Mutating a minibinder against RecO

The target was the DNA repair protein RecO from Cyanophyceae.

Target sequence: MAATYKTTGINLRAMAMGESDRLMTILTVEQGLIRVVAPGAKKMKSSLRGRMELFVINDLLIVSGKGLDRVIQADTVHSFPKLSRSLVKLAASQYLAELAIAMTTNGHEEAALYQILIHHC

Starting binder sequence: SARRDAVRAIKDFLRKLKKAKDIALNTDDEDAYEDAIEDAEDAAKDALRALFRFVGGEEVDEDDEILVEFSAPFIMNMVKKKIAKMKQ

The two are predicted to dock like this:
């Protein structure tokens, strides 16, 4: 019996996999960065086709299995029409994530170092 | 300025995060921990908005708010997992 899980994620990379599938790299709220197969995502009639495009946020239902996890359902939350604008802001959010982890791990002194680096932005 | 606002909001977020970490590591008070985490997440959203204004040079819009609502819980989940590992 395959286990399923739900997560919310933003698509960061899509690679062709065979004739009809895509291998997705997705940054998820719950699971971090994951790599999953989107079966049939290249097929014209697939419900996943448009949802497995870059920089689409989906609510995902994923099946864990012996091999790579597979997306079985994606419900689009948002698409970002100004991709370059959103990429800069996503990068800024990842910078804040790094500061948060540094504070959690090593405390105040490393966070101060990251503040100095902001001055070059 | 947008830069100073971003620095201030980030510092506030990191201070609240330290409070949540201290509660988790030094007490068994789960209610205080959850309250501190909630405060830190709200501060994360404010820091993201300030940072987005700084890097974007414009007001936060609907797309930005969606990205804030995605990114804040992502950051908090990473932090909570790290804190949980430190308690083991």
């Amino acid at each position: 019996m395959a286990a399923t899980y739900k997560t919310t994620g933003i698509n960061l990379r899509a690679m062709a996999m065979g004739e009809s599938d895509r291998l997705m790299t997705i940054l998820t709220v719950e699971q971090g960065l994951i790599r999953v197969v989107a079966p049939g995502a290249k097929k014209m009639k697939s419900s996943l086709r448009g949802r497995m495009e870059l920089f689409v946020i989906n609510d995902l239902l994923i099946v864990s299995g012996k091999g790579l996890d597979r997306v079985i359902q994606a419900d689009t939350v948002h698409s970002f029409p100004k991709l370059s604008r959103s990429l800069v802001k996503l990068a800024a959010s990842q910078y804040l994530a790094e500061l948060a982890i540094a504070m959690t791990t090593n405390g105040h002194e490393e966070a101060a170092l990251y503040q100095i680096l902001i001055h070059h932005c | 300025s947008a830069r100073r606002d971003a620095v201030r909001a980030i510092k506030d977020f990191l201070r609240k995060l330290k409070k949540a970490k201290d509660i988790a590591l030094n007490t068994d008070d789960e209610d205080a921990y959850e309250d501190a985490i909630e405060d830190a997440e709200d501060a994360a959203k404010d820091a993201l908005r300030a940072l987005f204004r700084f890097v974007g040079g414009e007001e936060v819009d609907e797309d930005d708010e969606i990205l804030v609502e995605f990114s804040a819980p992502f950051i908090m989940n990473m932090v909570k997992k790290k804190i949980a590992k430190m308690k083991q």

However plausible they seem, the structures and binding effects described here were all computed, not measured.

1. The F13Y, A47I, V55H variant showed a large predicted loss of binding relative to the starting design, which remained the incumbent. Binder Phe13 had rested on target Leu96 and Ala100, whereas Tyr13 met Ala100 and Met103. Binder Ile47 moved closer to target Leu96, but His55 lost valine's fit against target Val88 and Ala92. Added bulk and polarity may have unsettled this nonpolar surface.

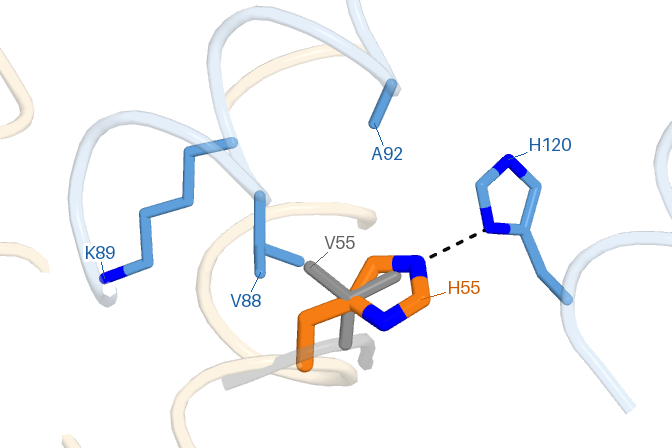
V55H is shown near target Val88, Lys89, Ala92 and His120, with the old side chain gray, the new one orange and target residues blue. These views use one predicted model apiece and draw its polar contacts as dashes; the discussion ignores those that don't recur across predictions.

2. The E58D, D64E, K82Y variant was predicted to be a far worse binder than the incumbent. Both acidic replacements kept their salt bridges, and binder Tyr82 lay against target Ile101 and Thr105 instead of Thr104. Elsewhere, contacts with target Leu99, Ala92 and Glu30 disappeared, suggesting a disturbance beyond the mutated sites.

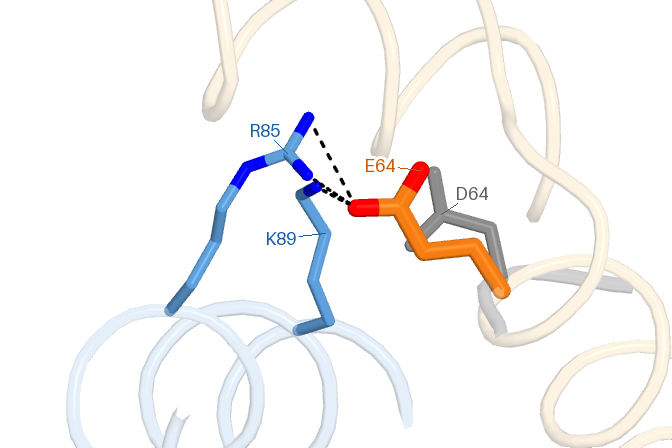
D64E is shown with target Arg85 and Lys89.

3. When L14Q, D64Y and F74L were introduced, predicted binding was greatly weakened, and no reliable complex emerged. Binder Leu14 had touched target Leu99 and Met103, Asp64 had paired with target Arg85 and Lys89, and Phe74 had covered target Leu27 and Val29. Losing both nonpolar packing and a complementary charge was a plausible cause.

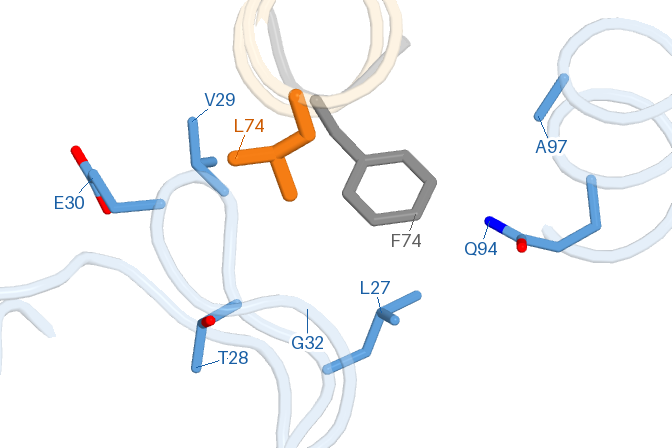
F74L is overlaid on the incumbent's pose near target Leu27, Val29 and Gln94.

4. Applied to the incumbent, K21S, D63T and I83Q strongly disfavored modelled binding, leaving the binder's placement uncertain. Binder Lys21 had leaned on target Thr104 and hydrogen-bonded to its backbone, a reach serine probably lacked. Binder Asp63 had hydrogen-bonded to target His78, while Ile83 had only grazed target Thr104.

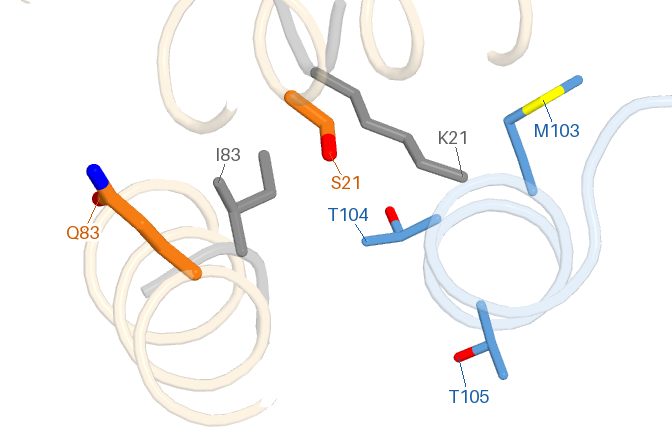
K21S and I83Q are overlaid on the incumbent's pose near target Met103, Thr104 and Thr105.

5. For K21V, F74Q and M78Q, the computed result was a gain in binding, and this variant became the incumbent. Binder Gln74 kept phenylalanine's contacts with target Leu27 and Val29 and added a hydrogen bond to target Gln94, so an amide seemed to suit this partly polar site. Binder Val21 still touched target Thr104, without lysine's hydrogen bond, and Gln78 largely gave up methionine's contact with target Ile101. No single mutation could be credited.

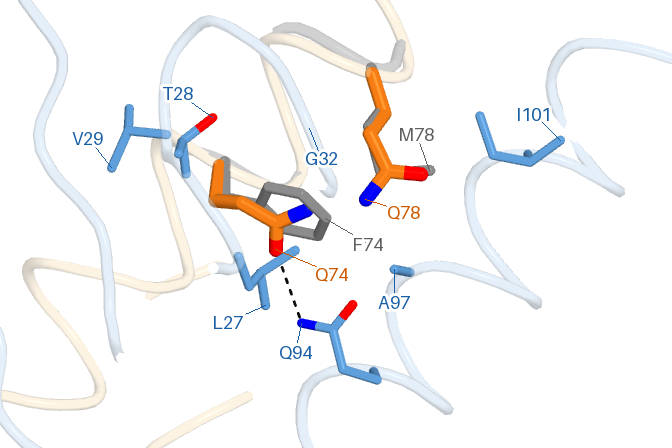
F74Q and M78Q are shown with target Leu27, Val29, Gln94, Ala97 and Ile101.

6. The V7L, F13P, L51D variant was predicted to bind far worse than the incumbent and could not be placed reliably. Binder Val7 had made no lasting contact, but Phe13 had covered target Leu96 and Ala100, and Leu51 had met target Ala92. Proline probably distorted the binder's first helix, while aspartate brought charge to a nonpolar contact.

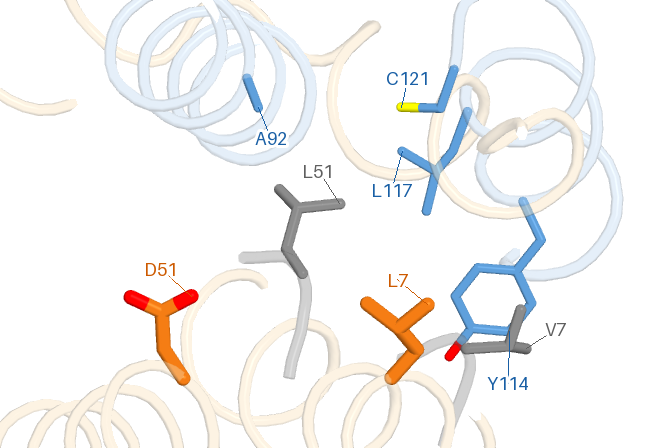
L51D and V7L are overlaid on the incumbent's pose near target Ala92, Tyr114, Leu117 and Cys121.

7. When S71F and P73T were introduced, predicted binding improved, and both were carried forward. Binder Ser71 had hydrogen-bonded to target Ser93; Phe71 instead lay against target Leu90 and Ser93, perhaps burying enough surface to repay the lost bond. Binder Thr73 kept proline's contact with target Val29 and restored a backbone amide hydrogen, which may have steadied the third helix.

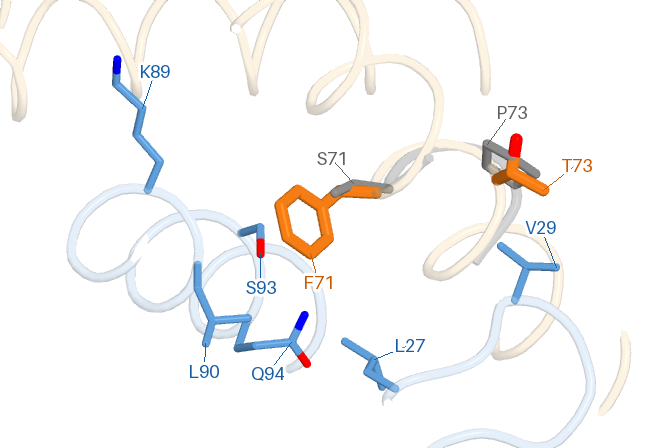
S71F and P73T are shown with target Val29, Leu90 and Ser93.

8. Applied to the new incumbent, F52D, V79N and K82S strongly disfavored predicted binding, with no dependable arrangement of the complex. Binder Phe52 had rested on target Lys89, Val79 on target Ala100, and Lys82 on target Thr104 and Thr105. Although aspartate can pair with lysine, all three replacements offered less nonpolar surface, a likely cost.

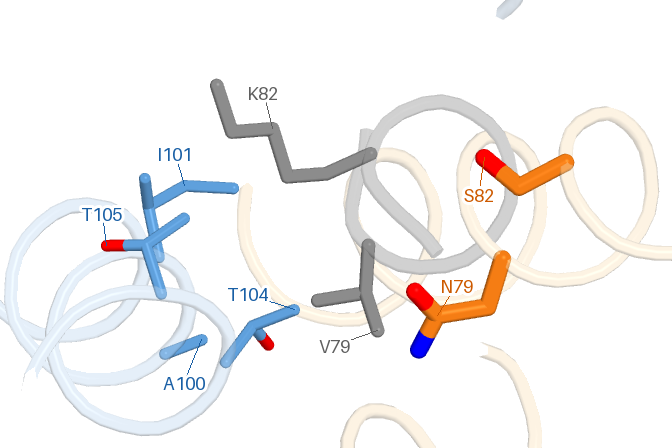
V79N and K82S are overlaid on the incumbent's pose near target Ala100, Ile101, Thr104 and Thr105.

9. The K18E, V60D, D63G variant gave a predicted gain in binding and replaced the incumbent. Binder Glu18 retained lysine's contact with target Met103 and added a hydrogen bond to target His108. In the binder's loop, position 60 made no lasting contact before or after, and Gly63 surrendered aspartate's hydrogen bond to target His78. Target Arg85 lost its salt bridge to binder Glu58 but engaged the backbone of binder Gly56. The bond to His108, a more flexible loop, or both may have helped.

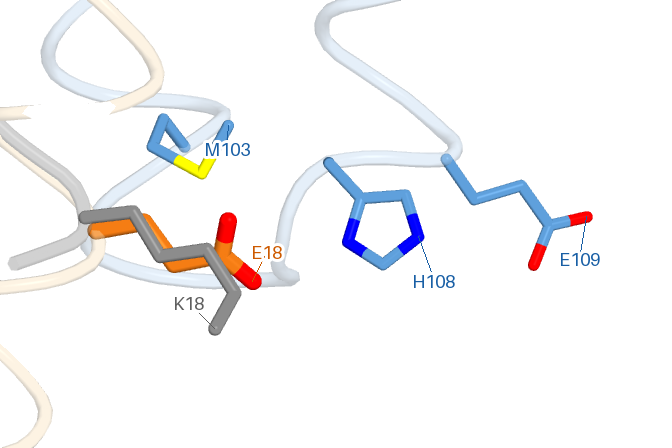
K18E is shown with target Met103, His108 and Glu109.

10. The V21S, A47D, V79T variant was modelled as a far worse binder than the incumbent, with no trustworthy placement. The original residues had touched target Thr104, Leu96 and Ala100, respectively. Each replacement was more polar, and burying such groups without partners, particularly aspartate against leucine, would probably have been costly.

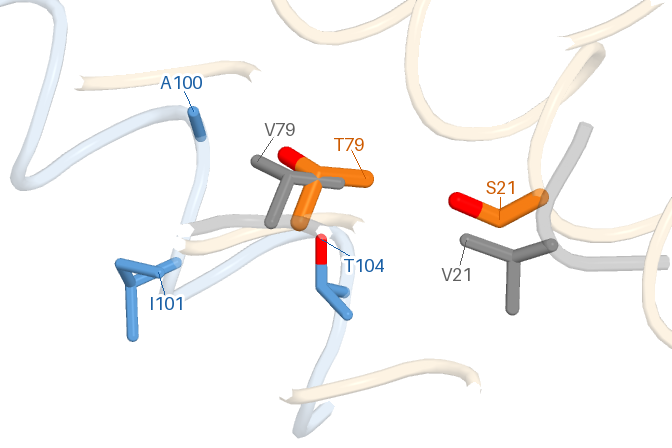
V79T and V21S are overlaid on the incumbent's pose near target Ala100, Ile101 and Thr104.

11. When F13V, F54M and I75Y were introduced, predicted binding fell sharply and the complex became uncertain. Binder Phe13 and Ile75 had both met target Leu96, while Phe54 had met target Ile118. Valine may have left a gap, and tyrosine may have crowded target Leu96 and Ala97.

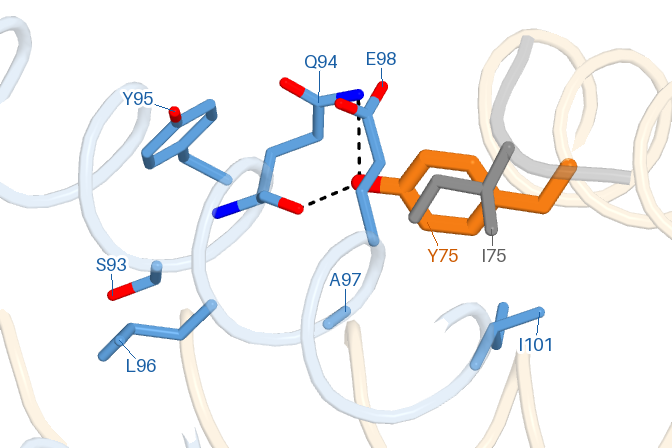
I75Y is shown with target Ser93, Leu96, Ala97 and Ile101.

12. Applied to the incumbent, R3K and F71L disfavored predicted binding, though less severely than the preceding variant. Binder Lys3 hydrogen-bonded to the backbone of target Cys121, whereas arginine had engaged target His119. Binder Leu71 still reached target Leu90 and Ser93, but nearby Gln74 lost its bond to target Gln94. The aromatic ring may have supported that local fit.

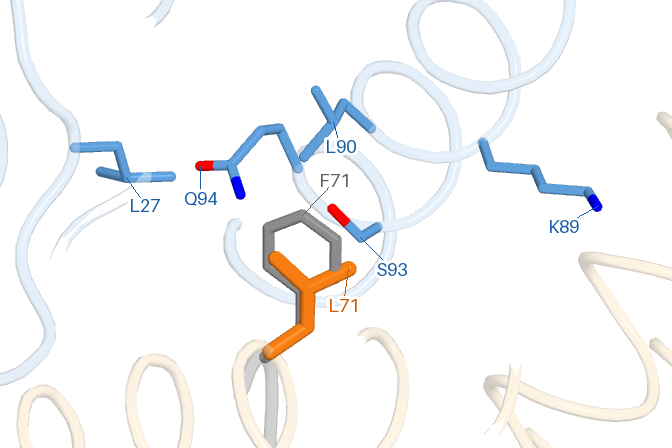
F71L is shown with target Leu90, Ser93 and Gln94.

13. For L17F and F70W, the computed result was a large loss of binding, without a credible bound structure. Binder Leu17 had fitted against target Ala100 and Met103, and binder Phe70 had nestled among target Thr8, Gly9, Ile10, Leu27, Val29 and Ile57. Both replacements remained hydrophobic, so excess size was the likelier problem.

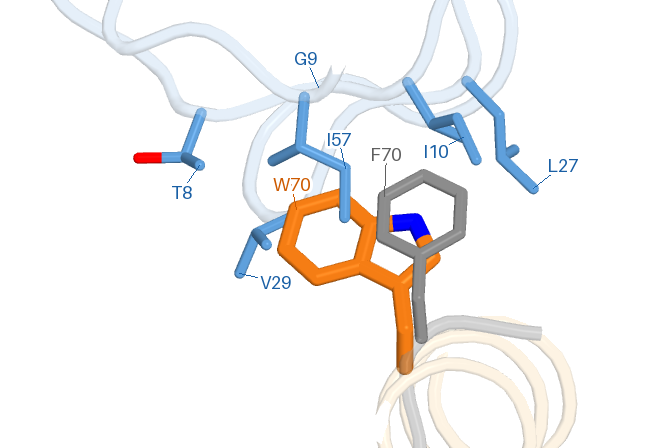
F70W is shown with target Thr8, Gly9, Ile10, Leu27, Val29 and Ile57.

14. The L17R, Q78V variant was predicted to be a far worse binder than the incumbent, and its position was unresolved. Arginine put a charge where binder Leu17 had met nonpolar target Ala100 and Met103. Binder Gln78 had only brushed target Ala97 and Ile101, though valine's lower helix propensity could also have mattered.

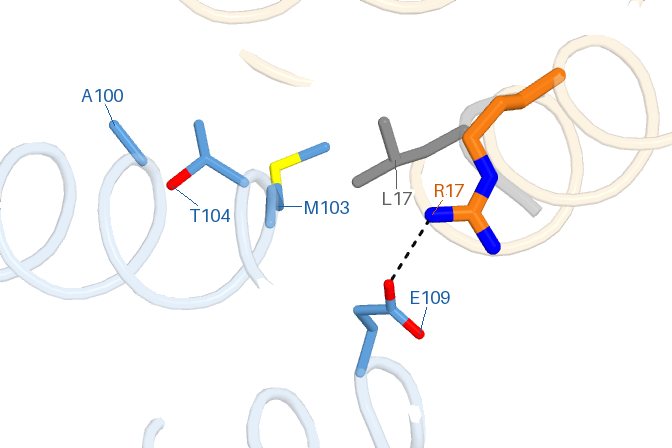
L17R is shown with target Ala100, Met103, Thr104 and Glu109.

15. When L67Y and K81T were introduced, modelled binding was greatly weakened. Binder Leu67 had sat against target Phe80, but tyrosine lay against target Ile10, Ile57 and His78 instead. Binder Thr81 lost lysine's hydrogen bond to the backbone of target Glu30. The ring's new contacts apparently did not offset these losses and others at target Leu96 and Arg85.

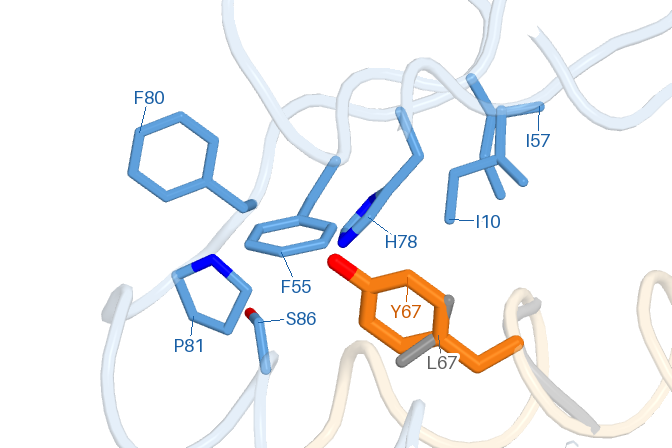
L67Y is shown with target Ile10, Ile57, His78 and Phe80.

16. Applied to the incumbent, F13Y, L14W and I75W strongly disfavored computed binding, and no convincing complex formed. The original residues had together covered target Leu96, Ala97, Leu99, Ala100 and Met103. Enlarging all three probably overfilled the space along that target helix.

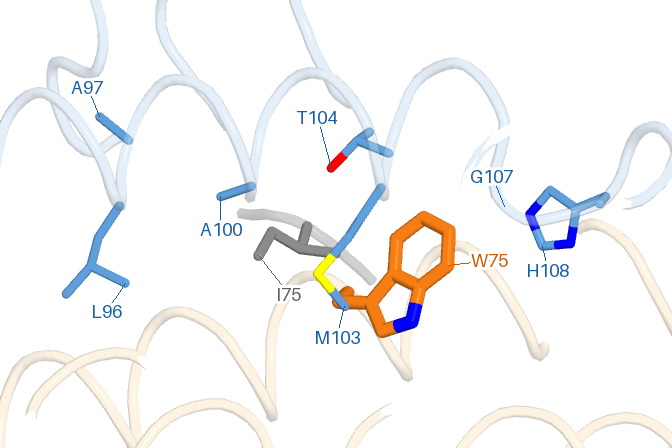
I75W is shown with target Leu96, Ala97, Ala100 and Met103.

17. The E18W, D64Q, F70V variant showed a large predicted loss of binding relative to the incumbent. Binder Trp18 touched target Met103 and Gly107 but lacked glutamate's bond to target His108, and neutral Gln64 lost the salt bridge to target Lys89. Of phenylalanine's broad site, binder Val70 reached only target Leu27 and Val29. Each loss could have contributed.

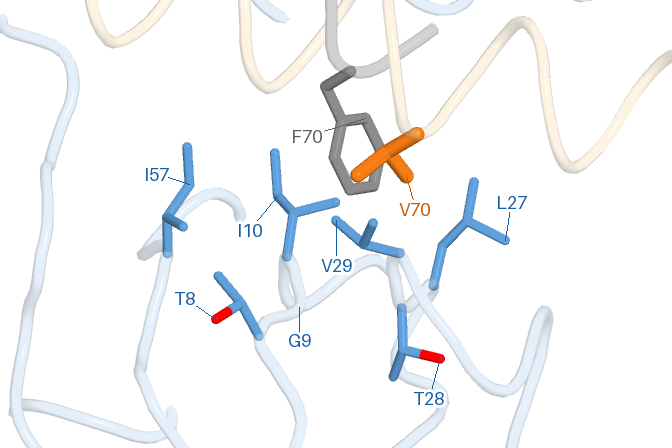
F70V is shown with target Thr8, Ile10, Leu27, Val29 and Ile57.

18. The R3V, F52D, F70M variant was predicted to bind far worse than the incumbent, and in a different orientation. Binder position 3 moved from target His119 to Ile57, and position 52 from target Lys89 to Met103, while binder Met70 made no lasting contact. Removing two aromatic side chains and an arginine may have undone the original fit.

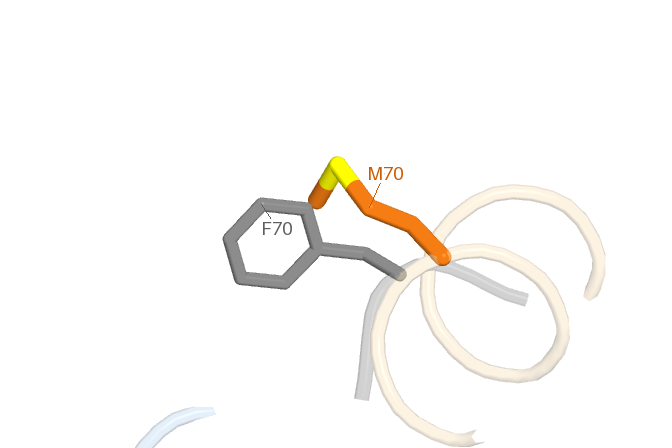
F70M is shown with the old binder laid onto the new pose and no target residue close enough to draw.

19. When L51F, D64N and I83D were introduced, predicted binding dropped steeply, with no reliable placement. Binder Leu51 had touched target Leu96, where phenylalanine may have been too bulky, and Asn64 removed the charge that had paired with target Lys89. Binder Ile83 had only skimmed target Thr104, so its contacts explained little.

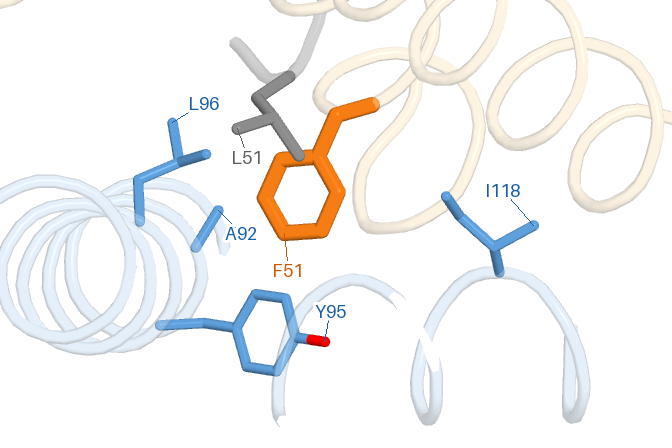
L51F is shown with target Ala92, Tyr95, Leu96 and Ile118.

The best design was variant 9, which carried K18E, K21V, V60D, D63G, S71F, P73T, F74Q and M78Q. It was predicted to bind far better than the starting design, with a confidently modelled interface.

Final binder sequence: SARRDAVRAIKDFLRKLEKAVDIALNTDDEDAYEDAIEDAEDAAKDALRALFRFVGGEEDDEGDEILVEFFATQIMNQVKKKIAKMKQ

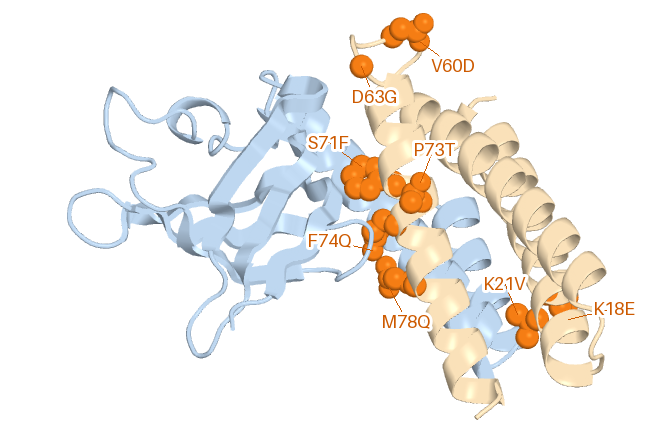
The whole final complex is shown with the target pale blue, the binder pale orange and side chains that differ from the start as orange spheres.

Because mutations always came in groups, the preference at any one position remained an inference. The predictions favored a closely fitted hydrophobic surface, made of binder Ile10, Phe13, Leu14, Leu17, Ala47, Leu48, Leu51, Phe52, Val55, Ile75 and Val79, against the target helix from Val88 to Met103. They also favored phenylalanine at binder position 70, over the target strands bearing Ile10, Leu27 and Ile57, and at position 71, beside target Leu90.

Around that core, the predictions favored polar groups with partners: binder Gln74 with target Gln94, Glu18 with target His108, and Asp61 and Asp64 at the basic patch of target Arg85 and Lys89. The long side chains of binder Arg3 and Lys81 reached the target backbone. The predictions argued against putting charge or much larger rings into the core, replacing binder Phe13 or Phe70, or neutralizing binder Asp64.